The target is ribosomal RNA small subunit methyltransferase D from Alphaproteobacteria.

Target sequence: MVSIIGGKNKKTKIEVPKELVRPTSSKKRESIFSILESTSLKNNNNIYKDQFFLDLFAGTGALGLEAISRGAKFCYFFESSEKVINILKNNCIKICKNNNFQIIKEDLNKSNFSIIINSISVIFIDPPYEMNVIANILKSLLKNNLISKKTIIVAECEINTVIEVPTCLNVFNEKFYGKTKILFIKKTN

Starting nanobody sequence: QLQLVETGGGLVKPGGSLRLSCVVSGFSFENAIMAWVRQAPGKELEWVSSIFEELGSTYYEDSVKGRFTISTDNAKNTLYLQMSSLKPEDTAVYYCARRHIVYPNKVYWGQGTQVTVSS

Folding the sequences together gives this model.
């Protein structure tokens, strides 16, 4: 069980799927959302109000559900595992209550993101430990026009992973948590 | 064939009660949010209530809380809306809707049933 940290669902507990080895810690989640909110204030922008979020390796849904609790309008949750989806749907129902989420059962290698018709405020990319796929996902997001100049991408990987970021994207912040790092990425222009 | 059919509408006096039914065929309640949505004359669609049967989770628009109760009967594959303390502003066509929460999905709608609350 993990807890929502902020917003209207603060302290609400969500289930952790058995297939997940290590859910994102509450410390990492607090840091991520603090940086997102700080960046938003710098740009005179509300990343949540009327805004859509994308959680590409949803797992528990902890990242996307945190955003919903803090006021995001909607979150798309990508997850390919049926067993994980059964827990993810329960967590989504518990937090979202209304029609402000959609679970997408697709392998990201095969997705064209056709269901996503709204501009995206924040994209979370938190793949399983052994998947070195972030660069390919960034290229796919660009190809499918999911990254606007307001979009912030939050990617987690192992500390020594080298990510070949497309030239139209820029890492503007980076945080380290033991053996992992979190990259904050946006369009350069 | 996927189908939703609403019944139970009618004319009722203010303060009265009605029970709407929606019989669902061609699919189950699994992975679905079932909803009641209404449209008053000349107005946009307004969400009224939703249920996620698997968890027994229910949700209500603020103006109907305490007056309306959403429920399901899985054996009959039927969604209900029990309406009480009805007001003239509850006058609308009431639609049953199904939204699958796991893509690929499609939202399915019934044809609607008229509720009229009038002296």
């Amino acid at each position: 069980m993990v807890s929502i940290i902020g917003g209207k669902n603060k302290k609400t507990k969500i289930e952790v799927p058995k297939e997940l080895v290590r859910p994102t810690s509450s410390k990492k989640r607090e840091s991520i959302f603090s940086i997102l909110e700080s960046t938003s204030l710098k740009n005179n922008n509300n990343i949540y109000k009327d805004q859509f979020f994308l959680d590409l390796f949803a797992g528990t849904g902890a990242l996307g559900l945190e955003a919903i609790s803090r006021g995001a309008k909607f979150c798309y949750f990508f997850e390919s595992s049926e067993k994980v989806i059964n827990i993810l749907k329960n967590n989504c129902i518990k937090i979202c209550k209304n029609n402000n989420f959609q679970i997408i059962k697709e392998d990201l290698n095969k997705s064209n993101f056709s269901i996503i018709i709204n501009s995206i405020s924040v994209i979370f990319i938190d793949p399983p430990y052994e998947m070195n796929v972030i660069a390919n996902i960034l290229k796919s997001l660009l190809k499918n026009n999911l990254i606007s100049k307001k979009t912030i991408i939050v990617a987690e990987c192992e500390i020594n992973t080298v990510i070949e970021v497309p030239t139209c994207l820029n890492v503007f912040n980076e945080k380290f948590y033991g053996k992992t790092k979190i990259l904050f990425i946006k369009k350069t222009n | 064939q996927l189908q939703l059919v609403e019944t139970g509408g009618g004319l009722v006096k203010p303060g009265g009660s009605l029970r709407l039914s929606c019989v669902v065929s061609g699919f189950s309640f699994e992975n679905a949010i079932m909803a009641w949505v209404r449209q008053a004359p000349g107005k946009e669609l307004e969400w009224v209530s939703s249920i996620f049967e698997e968890l027994g989770s229910t949700y209500y628009e603020d103006s109907v809380k305490g007056r309306f109760t959403i429920s399901t009967d899985n054996a009959k594959n039927t969604l209900y809306l029990q309406m009480s303390s009805l007001k003239p502003e509850d006058t609308a066509v009431y639609y049953c809707a199904r939204r699958h929460i796991v893509y690929p999905n499609k939202v399915y709608w019934g044809q609607g049933t008229q509720v009229t609350v009038s002296s």

All structures here were modeled, so every effect on binding is a prediction rather than a measurement.

The first variant carried I101M in CDR3, and predicted binding was reduced. Binder Ile101 had rested against target Lys89 and Phe101 while its backbone hydrogen-bonded to target Gln102 and Ile103. With methionine, the nanobody could not be placed reliably, leaving no new contacts to interpret. The compact, branched isoleucine may simply have fitted better.

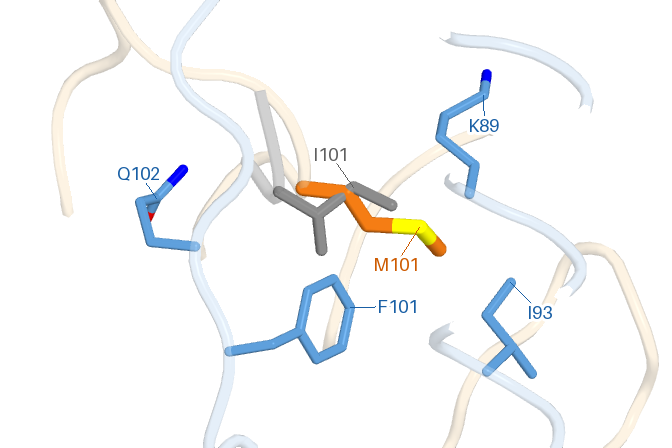
I101M is shown with target Lys89, Ile93, Phe101 and Gln102, with the old side chain in gray, the new one in orange and target residues in blue. In every panel, a dashed line is a polar contact in that particular model; the text counts only contacts that most of the models share.

H100D, next door in CDR3, was expected to help and became the parent sequence. The histidine had only grazed target Gln102, whereas the aspartate bonded to it through its backbone. Binder Val102 moved from target Ile103 onto Ile85 and Lys89 and gained a backbone bond to Lys105, while binder Tyr103 lost contacts with target Ile103 and Ile104. The benefit probably came from how the loop settled, since the new acid formed no salt bridge.

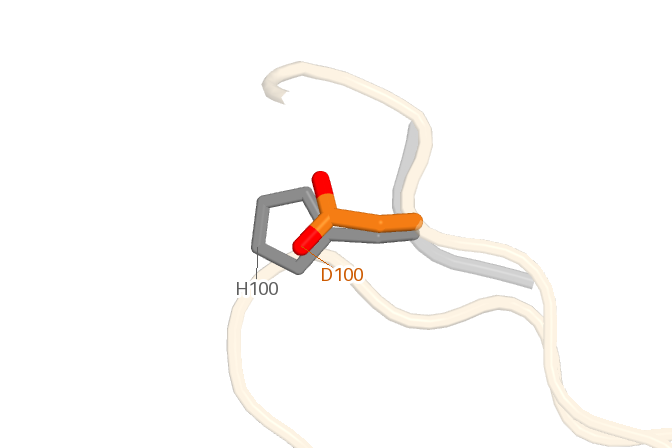
H100D is shown with no target residue near enough to draw.

V102I+Y103G+N105G, all in CDR3, improved predicted binding, and the mutations were carried forward together. Binder Ile102 lay against target Ile85 and Ile103, a good hydrophobic match, giving up the valine's contacts with Lys89 and Lys105. Binder Tyr103 had engaged target Lys105; the glycine instead made backbone hydrogen bonds to target Gln102 and Ile103. Binder position 105 had little contact before or after. Glycine's flexibility may have helped the loop pair with the target strand, though this variant did not separate the contributions.

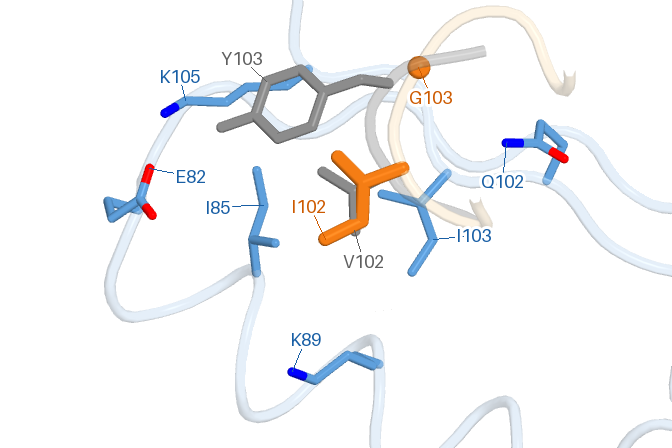
V102I+Y103G is shown near target Ile85, Lys89, Gln102, Ile103 and Lys105.

With E30K in CDR1, predicted binding was essentially unchanged, and the parent sequence stayed. Neither glutamate nor lysine held a lasting contact with the target, which probably explains why a charge reversal mattered so little.

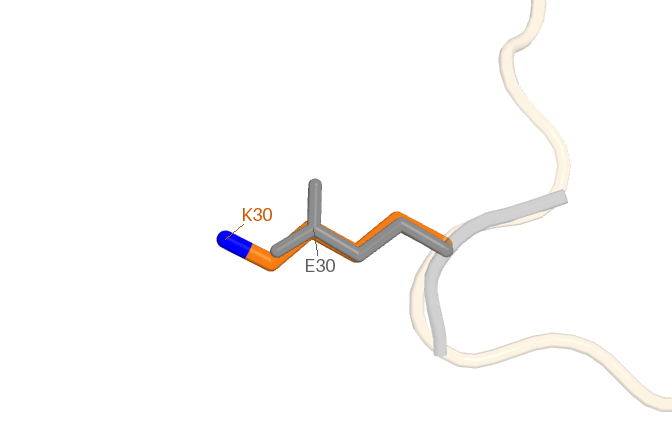
E30K appears without target residues, as none lay close enough.

I101Q made the nanobody far less likely to bind, by the model. It adopted a different pose, with the glutamine touching target Asn99 and bonding to its backbone, in place of the isoleucine's contacts with target Lys89, Phe101, Gln102 and Ile103. A polar amide was presumably a poor substitute at a hydrophobic anchor, and the methionine result suggested that shape counted too.

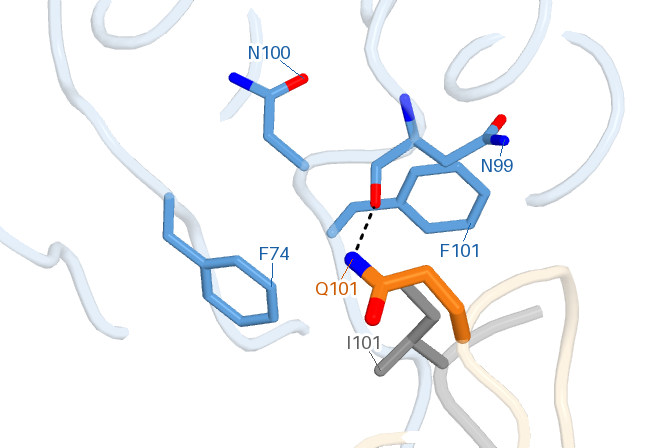
I101Q is shown near target Phe74, Asn99, Asn100 and Phe101, with the old binder overlaid on the new pose.

I102Y was expected to hurt. Like the isoleucine, the tyrosine sat against target Ile85 and Ile103, and it even added a backbone hydrogen bond to target Gln102. These contacts did not explain the decline, although a bulky ring may have been harder to accommodate.

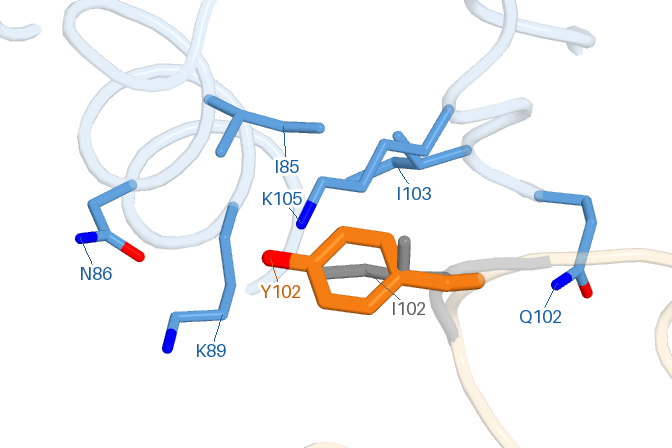
I102Y is shown among target Ile85, Asn86, Lys89, Gln102, Ile103 and Lys105.

F52Y+R99F+D100R, spanning CDR2 and CDR3, sharply reduced predicted binding. Binder Arg99 had hydrogen-bonded to target Gln102 and the backbone of Asn98 and Phe101; phenylalanine, with no side-chain donor, merely leaned on target Asn99. Binder Arg100 lost the aspartate's backbone bond to target Gln102. Binder Tyr52 kept the ring's contacts with target Lys89 and Ile93 and added a hydrogen bond to that lysine, while binder Asn31 lost its own. The missing CDR3 bonds were a plausible cause, but no mutation was isolated.

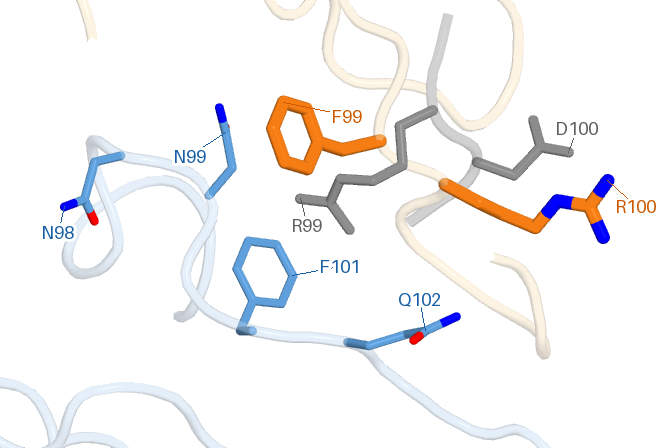
R99F+D100R is shown beside target Asn98, Asn99, Phe101 and Gln102.

Predicted binding was reduced by I102F. The ring retained contact with target Ile85 and Ile103 and also reached Lys89, but binder Arg99 lost its bond to the backbone of target Asn98. Since both aromatic replacements fell short, ring size or shape seemed a likelier problem than tyrosine's hydroxyl.

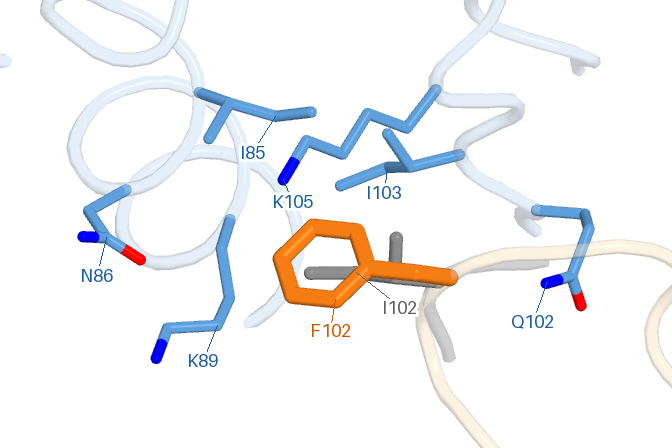
I102F is shown with target Ile85, Asn86, Lys89, Gln102, Ile103 and Lys105.

The G103S variant was less likely to bind, by the model. Serine preserved the backbone pairing with target Ile103, touched Ile104 and bonded to the backbone of Lys105, but it lost the glycine's bond to target Gln102. That bond, or the backbone freedom that allowed it, may have been worth more than the added contacts.

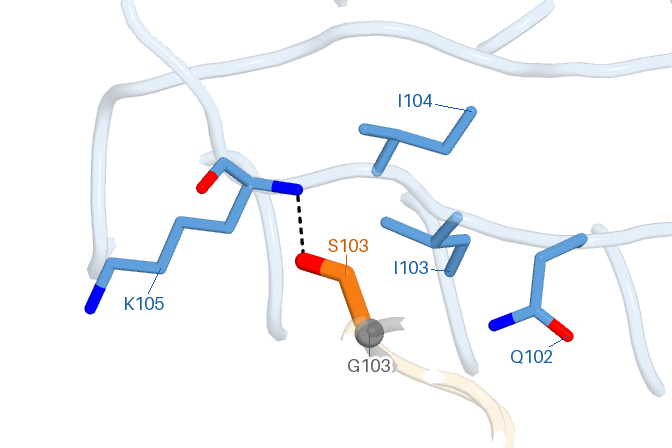
G103S is shown alongside target Gln102, Ile103, Ile104 and Lys105.

Y59H in CDR2 was expected to make little difference and was not kept. The tyrosine had only brushed target Ile93, Cys96 and Asn98, and the histidine rested on target Lys97 instead. Apparently neither ring gripped this region better than the other.

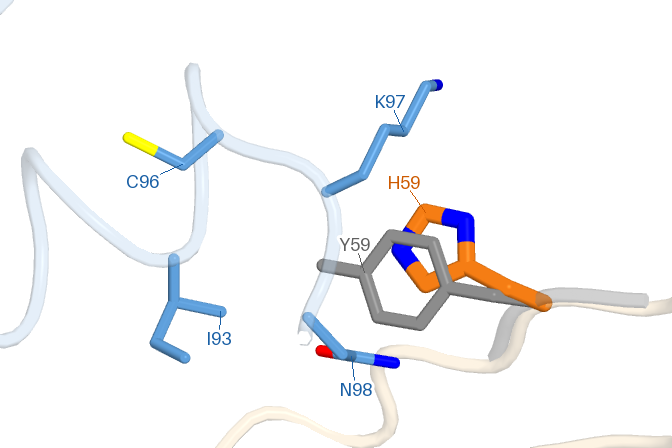
Y59H is shown near target Ile93, Cys96, Lys97 and Asn98.

L55T, also in CDR2, reduced predicted binding. Threonine still touched target Ile93, as leucine had, but binder Phe52 lost its contact with target Lys89. A shorter, more polar side chain probably covered this hydrophobic part of the helix less well.

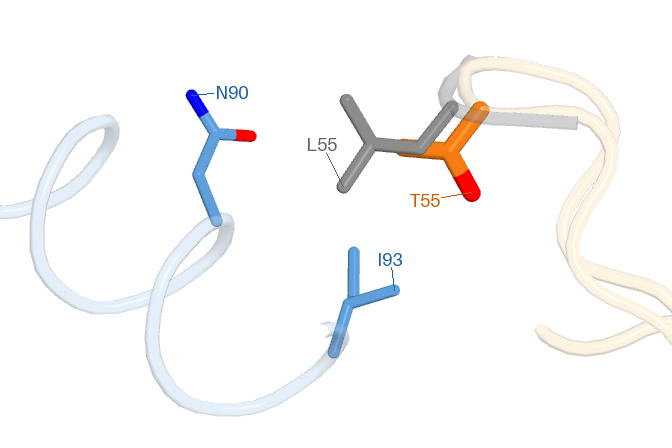
L55T is shown with target Asn90 and Ile93.

R99V was expected to hurt badly. Valine scarcely reached target Asn99 and replaced none of the arginine's hydrogen bonds to target Asn98, Phe101 and Gln102. Binder Ile102 also came away from target Ile85. As a single mutation, this supported the idea that the site needed arginine's length and hydrogen-bond donors.

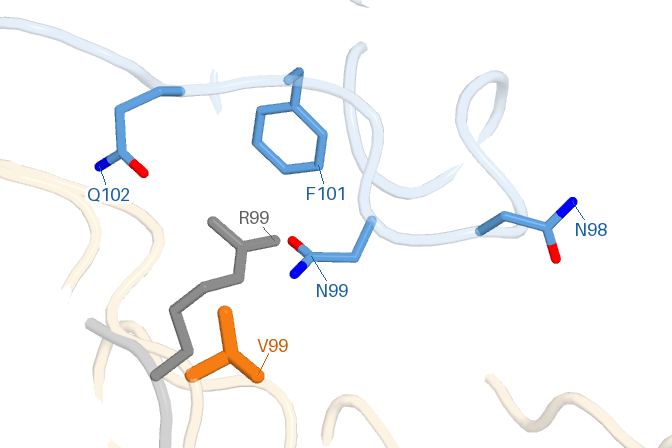
R99V is shown next to target Asn98, Asn99, Phe101 and Gln102.

For E30K+N31D+R99Y, predicted binding was reduced. In CDR1, Asp31 turned the asparagine's hydrogen bond with target Lys89 into a salt bridge, but binder Lys30 brought a positive charge close to that same lysine. Binder Tyr99 lay against target Asn99 without the arginine's hydrogen bonds. Any gain from the salt bridge was presumably outweighed by those losses, the repulsion or both.

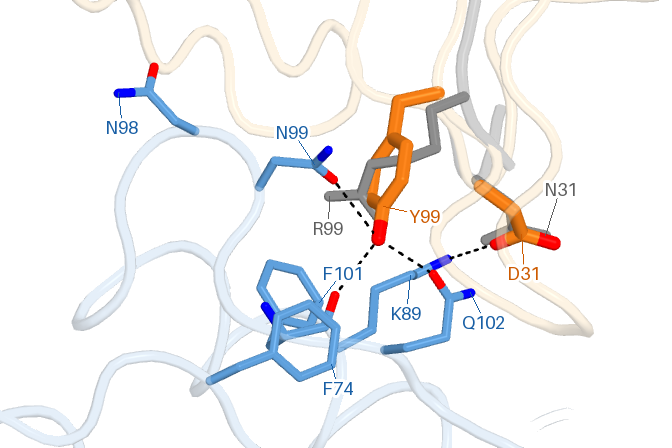
N31D+R99Y is shown with target Phe74, Lys89, Asn98, Asn99, Phe101 and Gln102.

F52Y+S57D+I101V left the nanobody less likely to bind, by the model. Binder Tyr52 again gained a hydrogen bond to target Lys89 as binder Asn31 lost one. CDR2 position 57 still only skimmed target Ile93, and binder Val101 kept the isoleucine's contacts. Meanwhile, binder Ser50 and Arg99 switched hydrogen bonds from target Asn98 to Asn99. This suggested a subtly shifted interface, which could not be pinned on any one mutation.

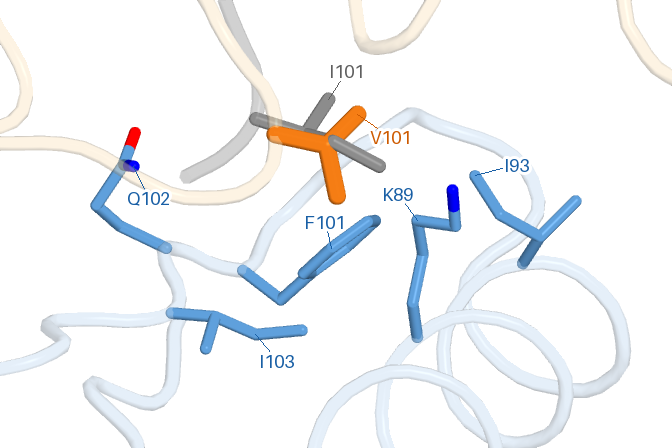
I101V is shown among target Lys89, Ile93, Phe101, Gln102 and Ile103.

Predicted binding was greatly reduced by N31R+F52L+S57G. Binder Arg31 lost the asparagine's hydrogen bond to target Lys89, and binder Leu52 kept the phenylalanine's contact with target Ile93 but not with Lys89. Binder Gly57 lacked even the serine's faint contact, and binder Ser50 and Arg99 again moved from target Asn98 to Asn99. A weaker hold on the lysine, for which arginine is a poor electrostatic partner, may have contributed.

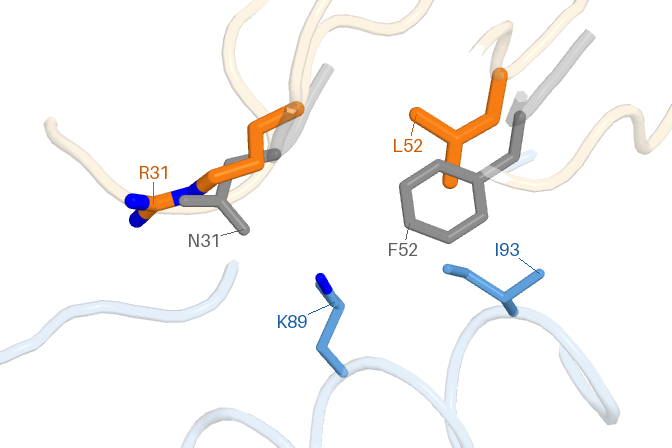
N31R+F52L is shown beside target Lys89 and Ile93.

Y59R improved predicted binding and joined the parent sequence. Where tyrosine had made glancing contacts, arginine hydrogen-bonded to the backbone of target Ile93 and Cys96 and also to Asn98. Its long, donor-rich side chain likely suited the carbonyls exposed where the helix gave way to a loop, which neither tyrosine nor histidine had bonded to. That apparently outweighed the lost contacts of framework Trp47 with target Asn98 and of binder Ile101 with target Lys89.

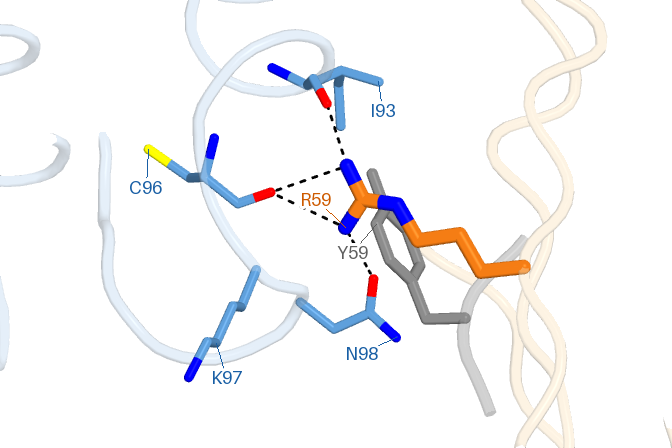
Y59R is shown with target Ile93, Cys96, Lys97 and Asn98.

R99I was expected to hurt. Isoleucine made only slight contact with target Asn98, and the arginine's bonds to target Asn98, Phe101 and Gln102 disappeared. A new contact between binder Pro104 and target Ile115 evidently did not compensate. As with valine, a nonpolar side chain seemed unable to serve this polar site.

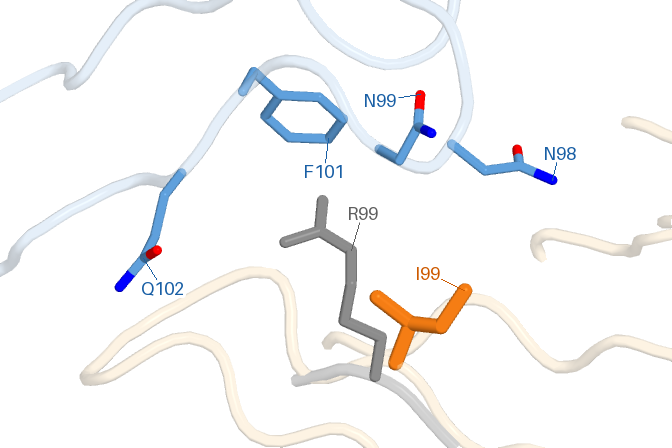
R99I is shown near target Asn98, Asn99, Phe101 and Gln102.

The best design overall carried Y59R+H100D+V102I+Y103G+N105G. Its interface was modeled with confidence, and its predicted binding was greatly improved over the start.

Final sequence: QLQLVETGGGLVKPGGSLRLSCVVSGFSFENAIMAWVRQAPGKELEWVSSIFEELGSTRYEDSVKGRFTISTDNAKNTLYLQMSSLKPEDTAVYYCARRDIIGPGKVYWGQGTQVTVSS

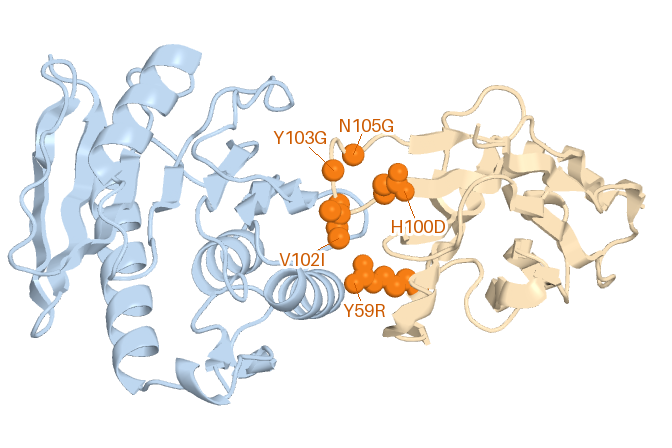
The final complex is shown with the target in pale blue, the binder in pale orange and the side chains changed from the start as orange spheres.

Overall, the predictions favored a binder that laid its CDR3 backbone along target Gln102 and Ile103, with aspartate at binder position 100 and glycine at 103. Between them they favored branched aliphatic side chains, with binder Ile101 on target Phe101 and binder Ile102 on target Ile85 and Ile103. Long hydrogen-bond donors, binder Arg59 and Arg99, suited the backbone carbonyls in and around the target's Asn98 loop, with binder Ser50 also bonding to that asparagine. On the helix, hydrophobic binder Ile33, Phe52 and Leu55 covered target Ile93, while polar Asn31 and acidic Glu54 of the binder held target Lys89.

In the binder, the predictions disfavored nonpolar or aromatic replacements for Arg99, methionine or glutamine at 101, aromatic rings at 102, serine at 103 and threonine at 55. They also gave reason for caution about adding positive charge beside target Lys89, though that evidence came only from combined mutations.